# A nanobody against an Acinetobacter NUDIX protein: interface review

The surface covered by this nanobody was largely polar: a glutamate-rich helix, a strand with backbone groups available for hydrogen bonding, and surrounding loops that mixed charged side chains with small hydrophobic patches. It belonged to a NUDIX domain-containing protein from Acinetobacter.

Target sequence: MSKLKISTPIVGVGVMVIDCENRVLLGHRIKTGETPTWCFAGGKIEAHESLAVSASRELFEETNLKIDHSQLKPFVVMLNHESPRVNITTGLFVQFTSDDIKQHLKVTEPHIFESWKWFSLDELPVNLFAETEVMLQFWKKQKINPNFSVYPITL

Starting nanobody: EVQLVESGGGLVQPGGSLRLSCAASGFYFGLRSMSWVRQAPGKGLEWIGRISYRSTIDYNPSLKSLVTISRDNSKNTLYLQMNSLRAEDTATYYCAREGSLTYDLDYWGQGTTVTVSS

Computed backbone of the complex, before any changes:
């Protein structure tokens, strides 16, 4: 007998942290049972959280970076049509004005993320996590992976 | 290093009550959702319920009347209260941490055994 029948939608956030040199923070995801990819920090939202609070929590949990949720700005909602269940991810970003926070960056989940590294938008790694790739395509105004629907968030 | 250590199991008579504890370390417990799971001898895993980091609880509907899940984030401890225990509640009880991206359980304790017998 299955221990849990999960048909629950996955609703998550992805967090694009941008430094003073316009580079983005990506983690090398090496979780057992998955093909390794580079991805933004992120994860599922929890009940009673705003998107920004979820993004702040996930970022701290995975990278040890403490960013106040008021600094995190949602910019895109993505629906992944290849997922076997309803899968919605909101992309949020923060732009640093100084590099002081980088000294706190560390790998907090070594079985999930091997490393965290800063990449120029012109020199991104080739094996990006799908939602991360779409967030970057949207940010760079490039053609979007046709397996996703994207919805801009205009403020 | 993530560690989850269950305690509080043992022998209990039918109709009795028992409170299990799960001590957590090596991660930000106050930011993670947690689950209880059990396995009766010779049977598969049965999910009992989950509790979010803000204490929102979802129970397996078949066990909802028998159990109460709680947490104390100041003590990094997860609890399972069981009441009106029956012989069929004899099992090894595990606490487990919920993954960030899915509802899969990524770290498991060693388990604590509960035996309900006259």
């Amino acid at each position: 007998m299955s221990k849990l029948k999960i048909s629950t939608p996955i609703v998550g956030v992805g967090v694009m942290v941008i430094d003073c040199e316009n580079r983005v923070l990506l983690g090398h995801r090496i979780k057992t049972g998955e093909t390794p990819t580079w991805c933004f920090a992120g994860g599922k939202i929890e009940a009673h959280e705003s998107l920004a609070v979820s993004a702040s929590r996930e970022l701290f949990e995975e990278t040890n970076l403490k960013i106040d949720h008021s600094q995190l700005k949602p910019f895109v909602v993505m629906l992944n049509h290849e997922s076997p269940r309803v899968n919605i991810t909101t992309g949020l970003f923060v732009q640093f004005t100084s590099d002081d926070i980088k000294q706190h960056l560390k790998v907090t989940e070594p079985h999930i993320f091997e490393s965290w590294k800063w990449f120029s938008l012109d020199e991104l790694p080739v094996n990006l996590f799908a939602e991360t790739e779409v967030m970057l395509q949207f940010w760079k105004k490039q053609k979007i992976n046709p397996n996703f629907s994207v919805y801009p968030i205009t403020l | 290093e993530v560690q989850l250590v269950e305690s509080g199991g043992g022998l209990v008579q039918p109709g009795g009550s028992l409170r299990l504890s799960c001590a957590a370390s090596g991660f930000y417990f106050g930011l993670r959702s947690m689950s209880w799971v059990r396995q009766a001898p010779g049977k598969g895993l049965e999910w009992i319920g989950r509790i979010s980091y803000r204490s929102t609880i979802d129970y397996n509907p078949s066990l909802k009347s028998l159990v109460t899940i709680s947490r104390d984030n100041s003590k990094n401890t997860l609890y399972l209260q069981m009441n009106s225990l029956r012989a069929e509640d004899t099992a090894t009880y595990y606490c487990a941490r919920e993954g960030s991206l899915t509802y899969d359980l990524d770290y498991w304790g060693q388990g604590t055994t509960v035996t309900v017998s006259s």

All structures were computed, and every verdict on binding was a prediction from a modeled interface score, not a measurement. Numbering ran sequentially along each chain, without an antibody scheme. Each variant was made from, and compared with, the working design, meaning the best one up to that point.

## CDR side chains around the site

The first variant combined Tyr53→Phe in CDR2 with Tyr103→Gly in CDR3 and was predicted to bind more weakly than the start. Tyr53 had rested against target Glu46, Glu49 and Arg57, hydrogen-bonding to Glu49, while Tyr103 had covered target Thr8 and Lys44. The variant could not be placed reliably. Phenylalanine lacks the hydroxyl and glycine the whole side chain, so either loss could have mattered.

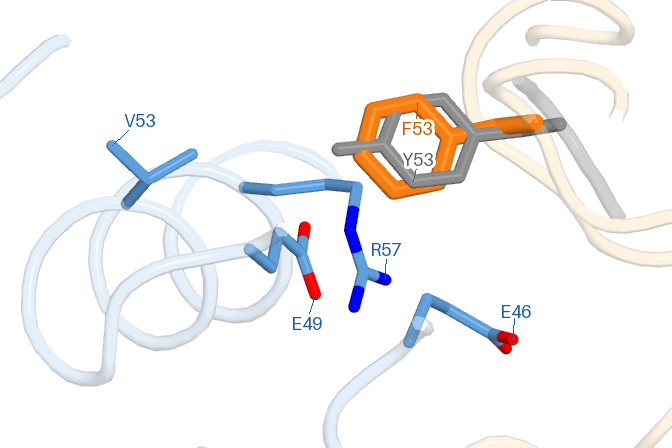
Binder Tyr53→Phe, with the old side chain in gray, the new one in orange, and target Glu46, Glu49 and Arg57 in blue. Throughout, dashed lines are the polar contacts of just the one model drawn; only those that persist from model to model count as bonds in the text.

Leu31→Lys in CDR1, together with Leu101→Tyr in CDR3, was inferior by the score. Leu31 had contacted target Arg57 and Phe60, and Leu101 had lain against target Arg29 and Phe129. With no dependable model of the variant, charge repulsion near Arg57 and crowding by the larger tyrosine were only possible explanations.

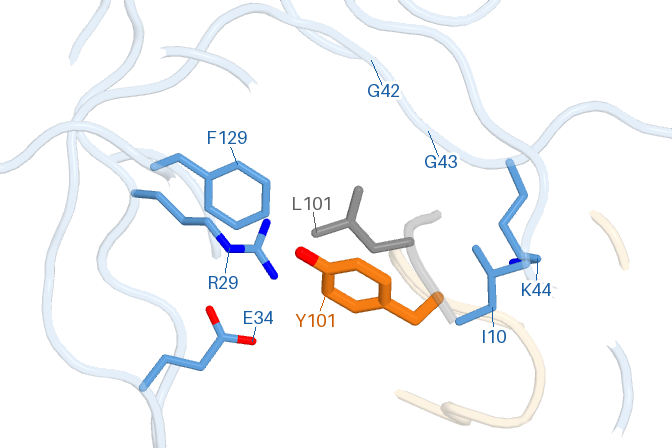
Binder Leu101→Tyr, overlaid on the earlier design's pose, with target Arg29, Lys44 and Phe129.

The CDR3 mutation Ser100→Asp was predicted to destabilize the complex. Ser100 had paired its backbone with that of target Lys44 and hydrogen-bonded to target Glu62. The new binding geometry was uncertain, but a carboxylate would probably be repelled where a hydroxyl could donate a hydrogen bond to glutamate.

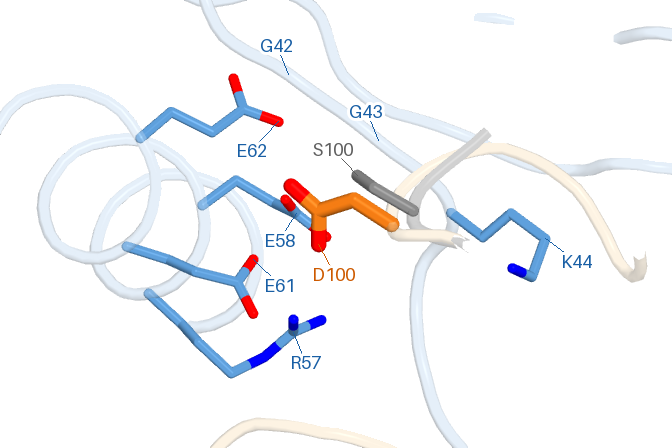
Binder Ser100→Asp, superimposed on the earlier design's pose, near target Lys44, Glu58 and Glu62.

## CDR2 and the target's His48 loop

With Arg54→Tyr, the nanobody was predicted to bind more weakly. Arg54 had formed a hydrogen bond to the backbone of target His48. No trustworthy pose emerged for the variant, though a rigid ring may have been unable to reproduce the reach of arginine.

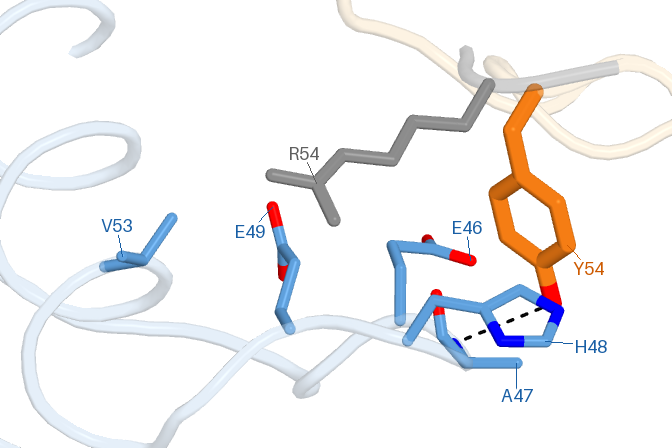
Binder Arg54→Tyr beside target Ala47, His48 and Glu49.

Thr56→Ile was predicted to bind far more tightly, and this variant became the working design. Threonine had sat against target Ala47, whereas isoleucine packed against target His48. Both residues are β-branched, but isoleucine is larger and has no hydroxyl to desolvate. Better nonpolar coverage of the loop was therefore a plausible reason for the gain.

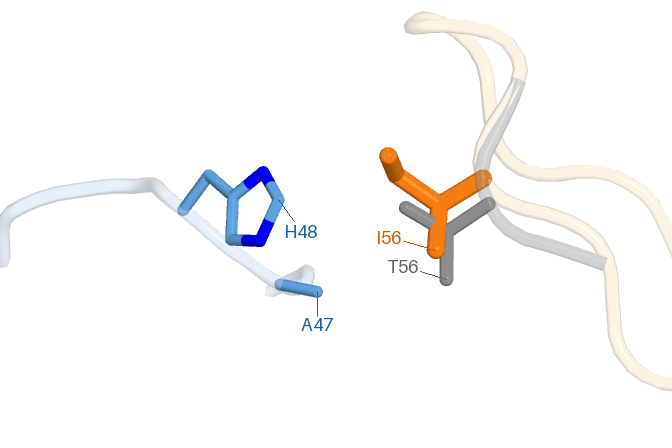
Binder Thr56→Ile with target Ala47 and His48.

## CDR3 and its charged neighbors

Arg97→Tyr plus Thr102→Asp was far inferior by the score. Arg97 had made a salt bridge with target Glu109, and the backbone of Thr102 had hydrogen-bonded to target Lys44. The model gave no reliable placement. Removing a cation and adding an anion probably suited this acid-rich site poorly, although the two effects could not be separated.

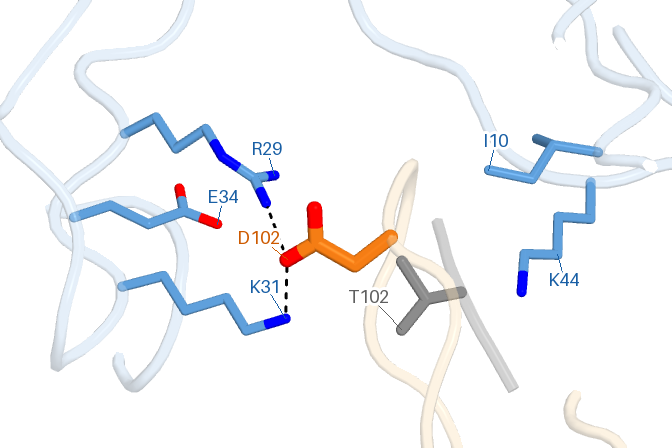
Binder Thr102→Asp among target Arg29, Lys31, Glu34 and Lys44.

Introducing Leu101→Arg and Tyr103→Asp was predicted to destabilize the complex greatly. Arg101 found new target partners, forming a salt bridge with Glu62, packing against Gly42 and hydrogen-bonding to the backbones of Phe40 and Gly42. However, it gave up leucine's packing against Arg29 and Phe129 and brought its positive charge close to Arg29. Asp103 only grazed target Lys31 and Lys44, where tyrosine had covered Thr8 and Lys44.

Elsewhere in CDR3, Glu98 lost its salt bridge and Thr102 its hydrogen bond to target Lys44, while Ser100 lost a hydrogen bond to target Glu58. The new polar contacts apparently could not repay this wider disruption.

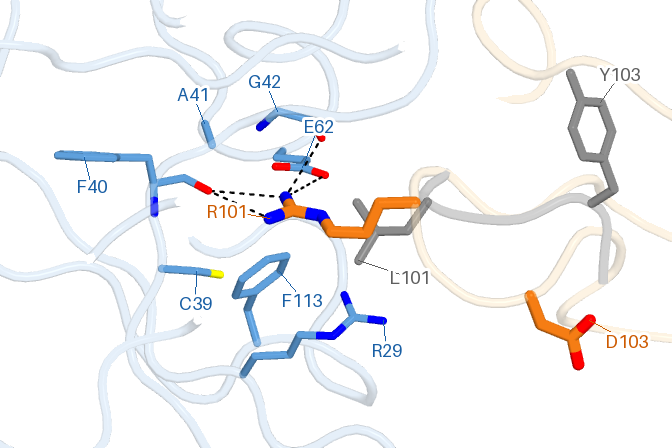
Binder Leu101→Arg and Tyr103→Asp, with target Arg29, Phe40, Gly42 and Glu62.

## CDR1 and the target helix

Much weaker binding was predicted for Tyr28→Leu with Leu31→Tyr. Both original residues had packed against target Phe60 and Glu61, with Tyr28 also hydrogen-bonding to Asn64 and Leu31 touching Arg57. The swap left the pose unresolved. Because composition was unchanged, the result suggested that the placement of the ring and the smaller aliphatic group mattered.

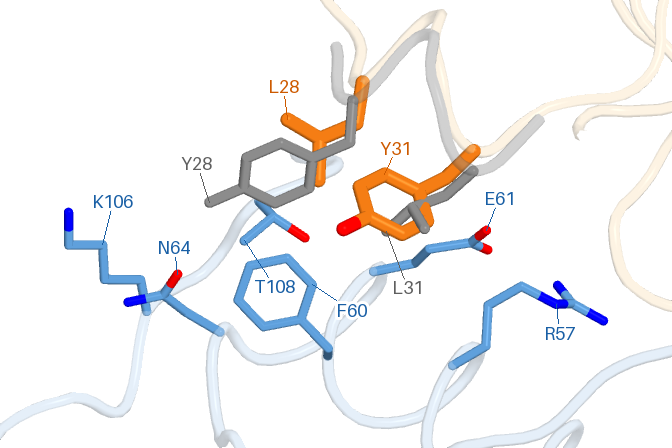
Binder Tyr28→Leu and Leu31→Tyr near target Arg57, Phe60, Glu61 and Asn64.

## The target's Lys44 strand and the flank of CDR2

The pair Ile57→Thr and Gly99→Ala was superior by the score, and both mutations joined Ile56 in the working design. Position 57 in CDR2 had no persistent target contact before or after. Ala99 kept glycine's backbone hydrogen bond to target Lys44, and binder Thr102 gained packing against target Ile10. Alanine may have restrained CDR3 in a useful conformation, but neither mutation was tested alone.

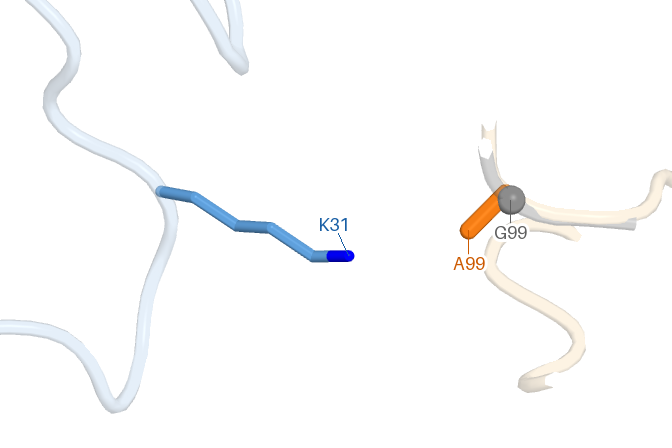
Binder Gly99→Ala with target Lys31.

Ser100→Asp, repeated in this background, was predicted to bind far more weakly. Here the serine had hydrogen-bonded to target Glu58, Glu62 and the Gly42 backbone, besides pairing with Lys44. Again the variant had no credible pose. Both trials were consistent with an acidic pocket that accepted a small hydrogen-bond donor and disfavored another negative charge.

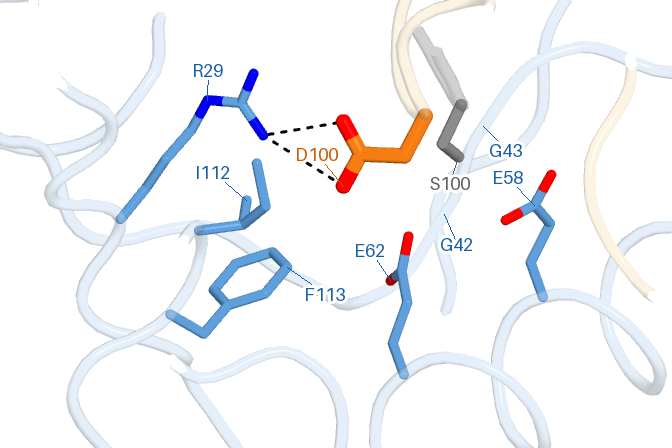
Binder Ser100→Asp among target Gly42, Gly43, Glu58 and Glu62.

## CDR1 and the target's glutamates

Arg32→Tyr was predicted to destabilize the complex severely. Arginine had packed against target Glu61 and formed salt bridges with both Glu61 and Glu109. Tyrosine's position was uncertain, but a neutral ring could not have supplied those ion pairs.

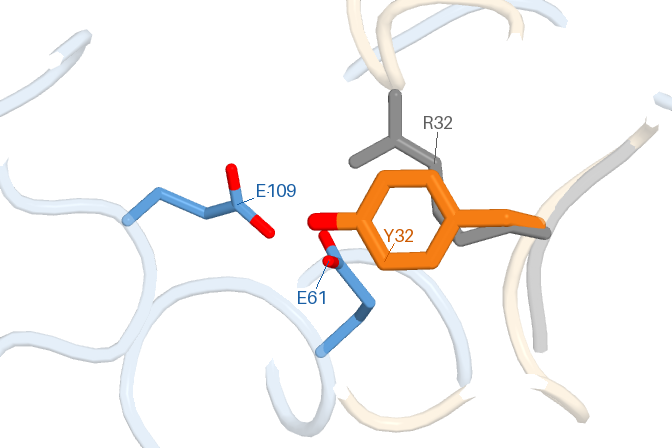
Binder Arg32→Tyr, laid over the earlier design's pose, with target Glu61 and Glu109.

The charge-preserving mutation Arg32→Lys was far inferior by the score. Lysine retained the packing and salt bridges, and binder Val37 gained contact with target Met1. Yet binder Ser100 lost its hydrogen bonds to target Gly42, Glu58 and Glu62. Positive charge alone thus seemed insufficient: arginine's longer reach and flat guanidinium group may have helped seat the nanobody so that CDR3 could engage.

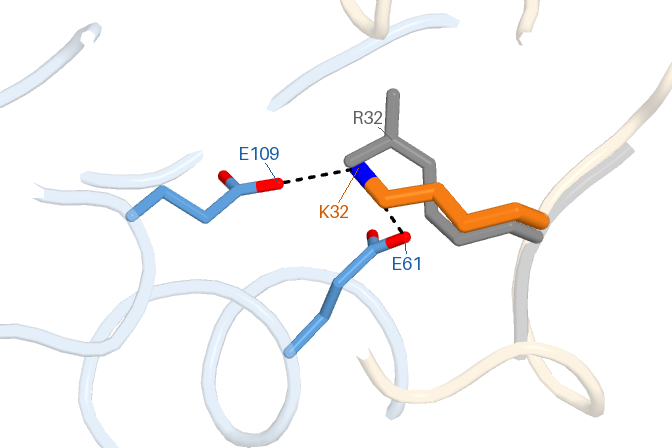
Binder Arg32→Lys beside target Glu61 and Glu109.

A variant carrying Ser33→Arg and Ile56→Val was predicted to bind much more weakly. Ser33 had hydrogen-bonded to target Glu46, and Ile56 had leaned on target His48. The complex could not be modeled with confidence. Arginine may have been too bulky despite its complementary charge, or valine too short to maintain the loop contact.

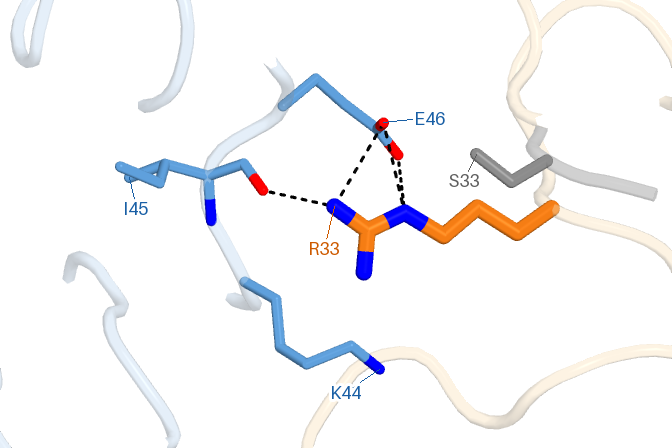
Binder Ser33→Arg near target Lys44, Ile45 and Glu46.

## Aromatic contacts with the target's loops

Tyr28→Thr combined with Tyr103→Asp was far inferior by the score. In the working design, Tyr28 had covered target Phe60, Glu61 and Thr108 and hydrogen-bonded to Asn64, while Tyr103 had lain across target Thr8, Ile10 and Lys44. No reliable pose was obtained. Lost aromatic packing was a likely cause and fitted the earlier replacements at both positions, although each had come with a second mutation.

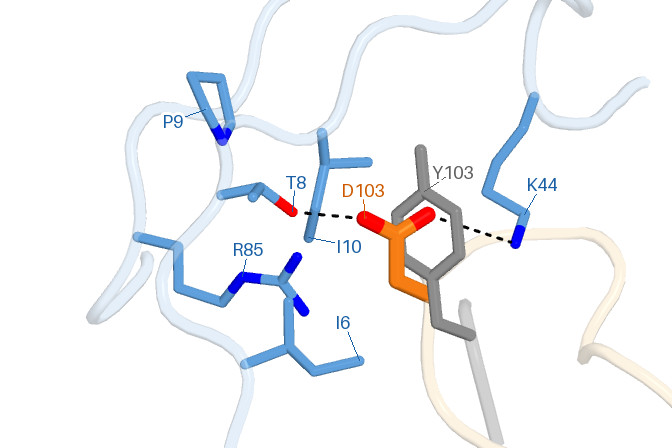
Binder Tyr103→Asp with target Thr8, Ile10 and Lys44.

Ser33→Ala with the CDR3 mutation Tyr107→Phe was predicted to stabilize the complex, and both were kept. Ala33 gave up the hydrogen bond to target Glu46 and only brushed that residue. Phe107 preserved the packing against target His111, while binder Thr102 lost its contact with target Ile10. These contacts did not explain the gain, and neither mutation could be credited individually.

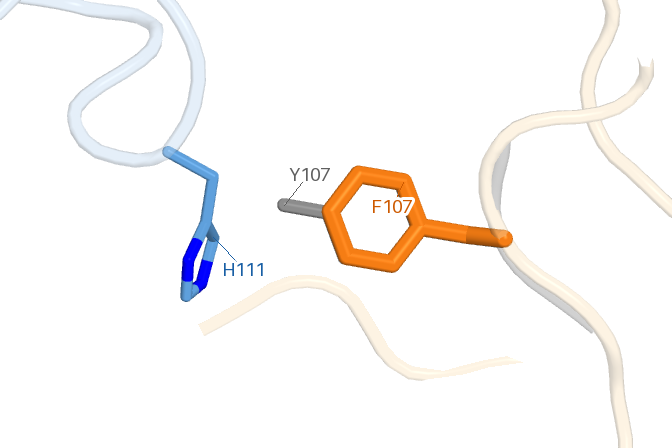
Binder Tyr107→Phe beside target His111.

## The interface as a whole

The best design carried Ser33→Ala, Thr56→Ile, Ile57→Thr, Gly99→Ala and Tyr107→Phe. It was far superior to the start by the score, and its interface was confidently predicted. Outside the CDRs, framework Leu45 and Trp47 packed against target Met1 and Leu4, respectively.

Final nanobody: EVQLVESGGGLVQPGGSLRLSCAASGFYFGLRAMSWVRQAPGKGLEWIGRISYRSITDYNPSLKSLVTISRDNSKNTLYLQMNSLRAEDTATYYCAREASLTYDLDFWGQGTTVTVSS

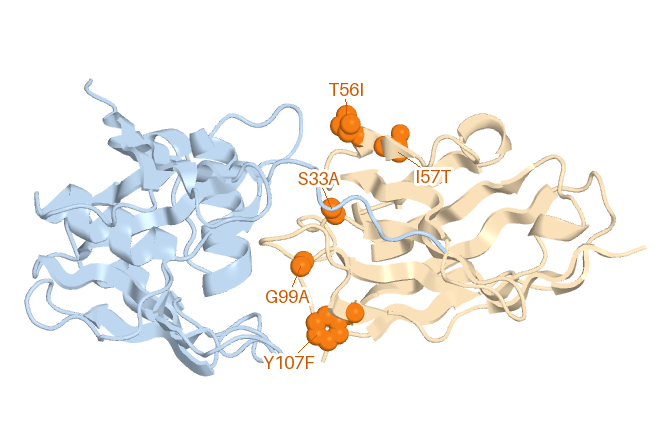
The final complex, with the target in pale blue, the binder in pale orange and side chains that differ from the start as orange spheres.

The predictions favored a CDR3 whose backbone hydrogen-bonded to target Lys44, with a small, neutral Ser100 addressing target Glu58 and Glu62. At binder position 32 they favored arginine specifically. Binder Arg50, Arg97 and Glu98 supplied further salt bridges, to target Glu46, Glu109 and Lys44 respectively, although their separate contributions were not established.

Along the target's His48 loop, the preferred binder residues were a hydrophobic Ile56 and a long hydrogen-bond donor, Arg54. Paired mutations gave less direct support for tyrosines at binder positions 28, 53 and 103, leucines at 31 and 101, and small residues at 33 and 99. Either tyrosine or phenylalanine at 107 maintained the contact with target His111.

The predictions argued against adding aspartate to the middle of CDR3, shrinking the contacting aromatics, or trading established packing for a new salt bridge at the expense of the hydrogen-bond network around target Lys44.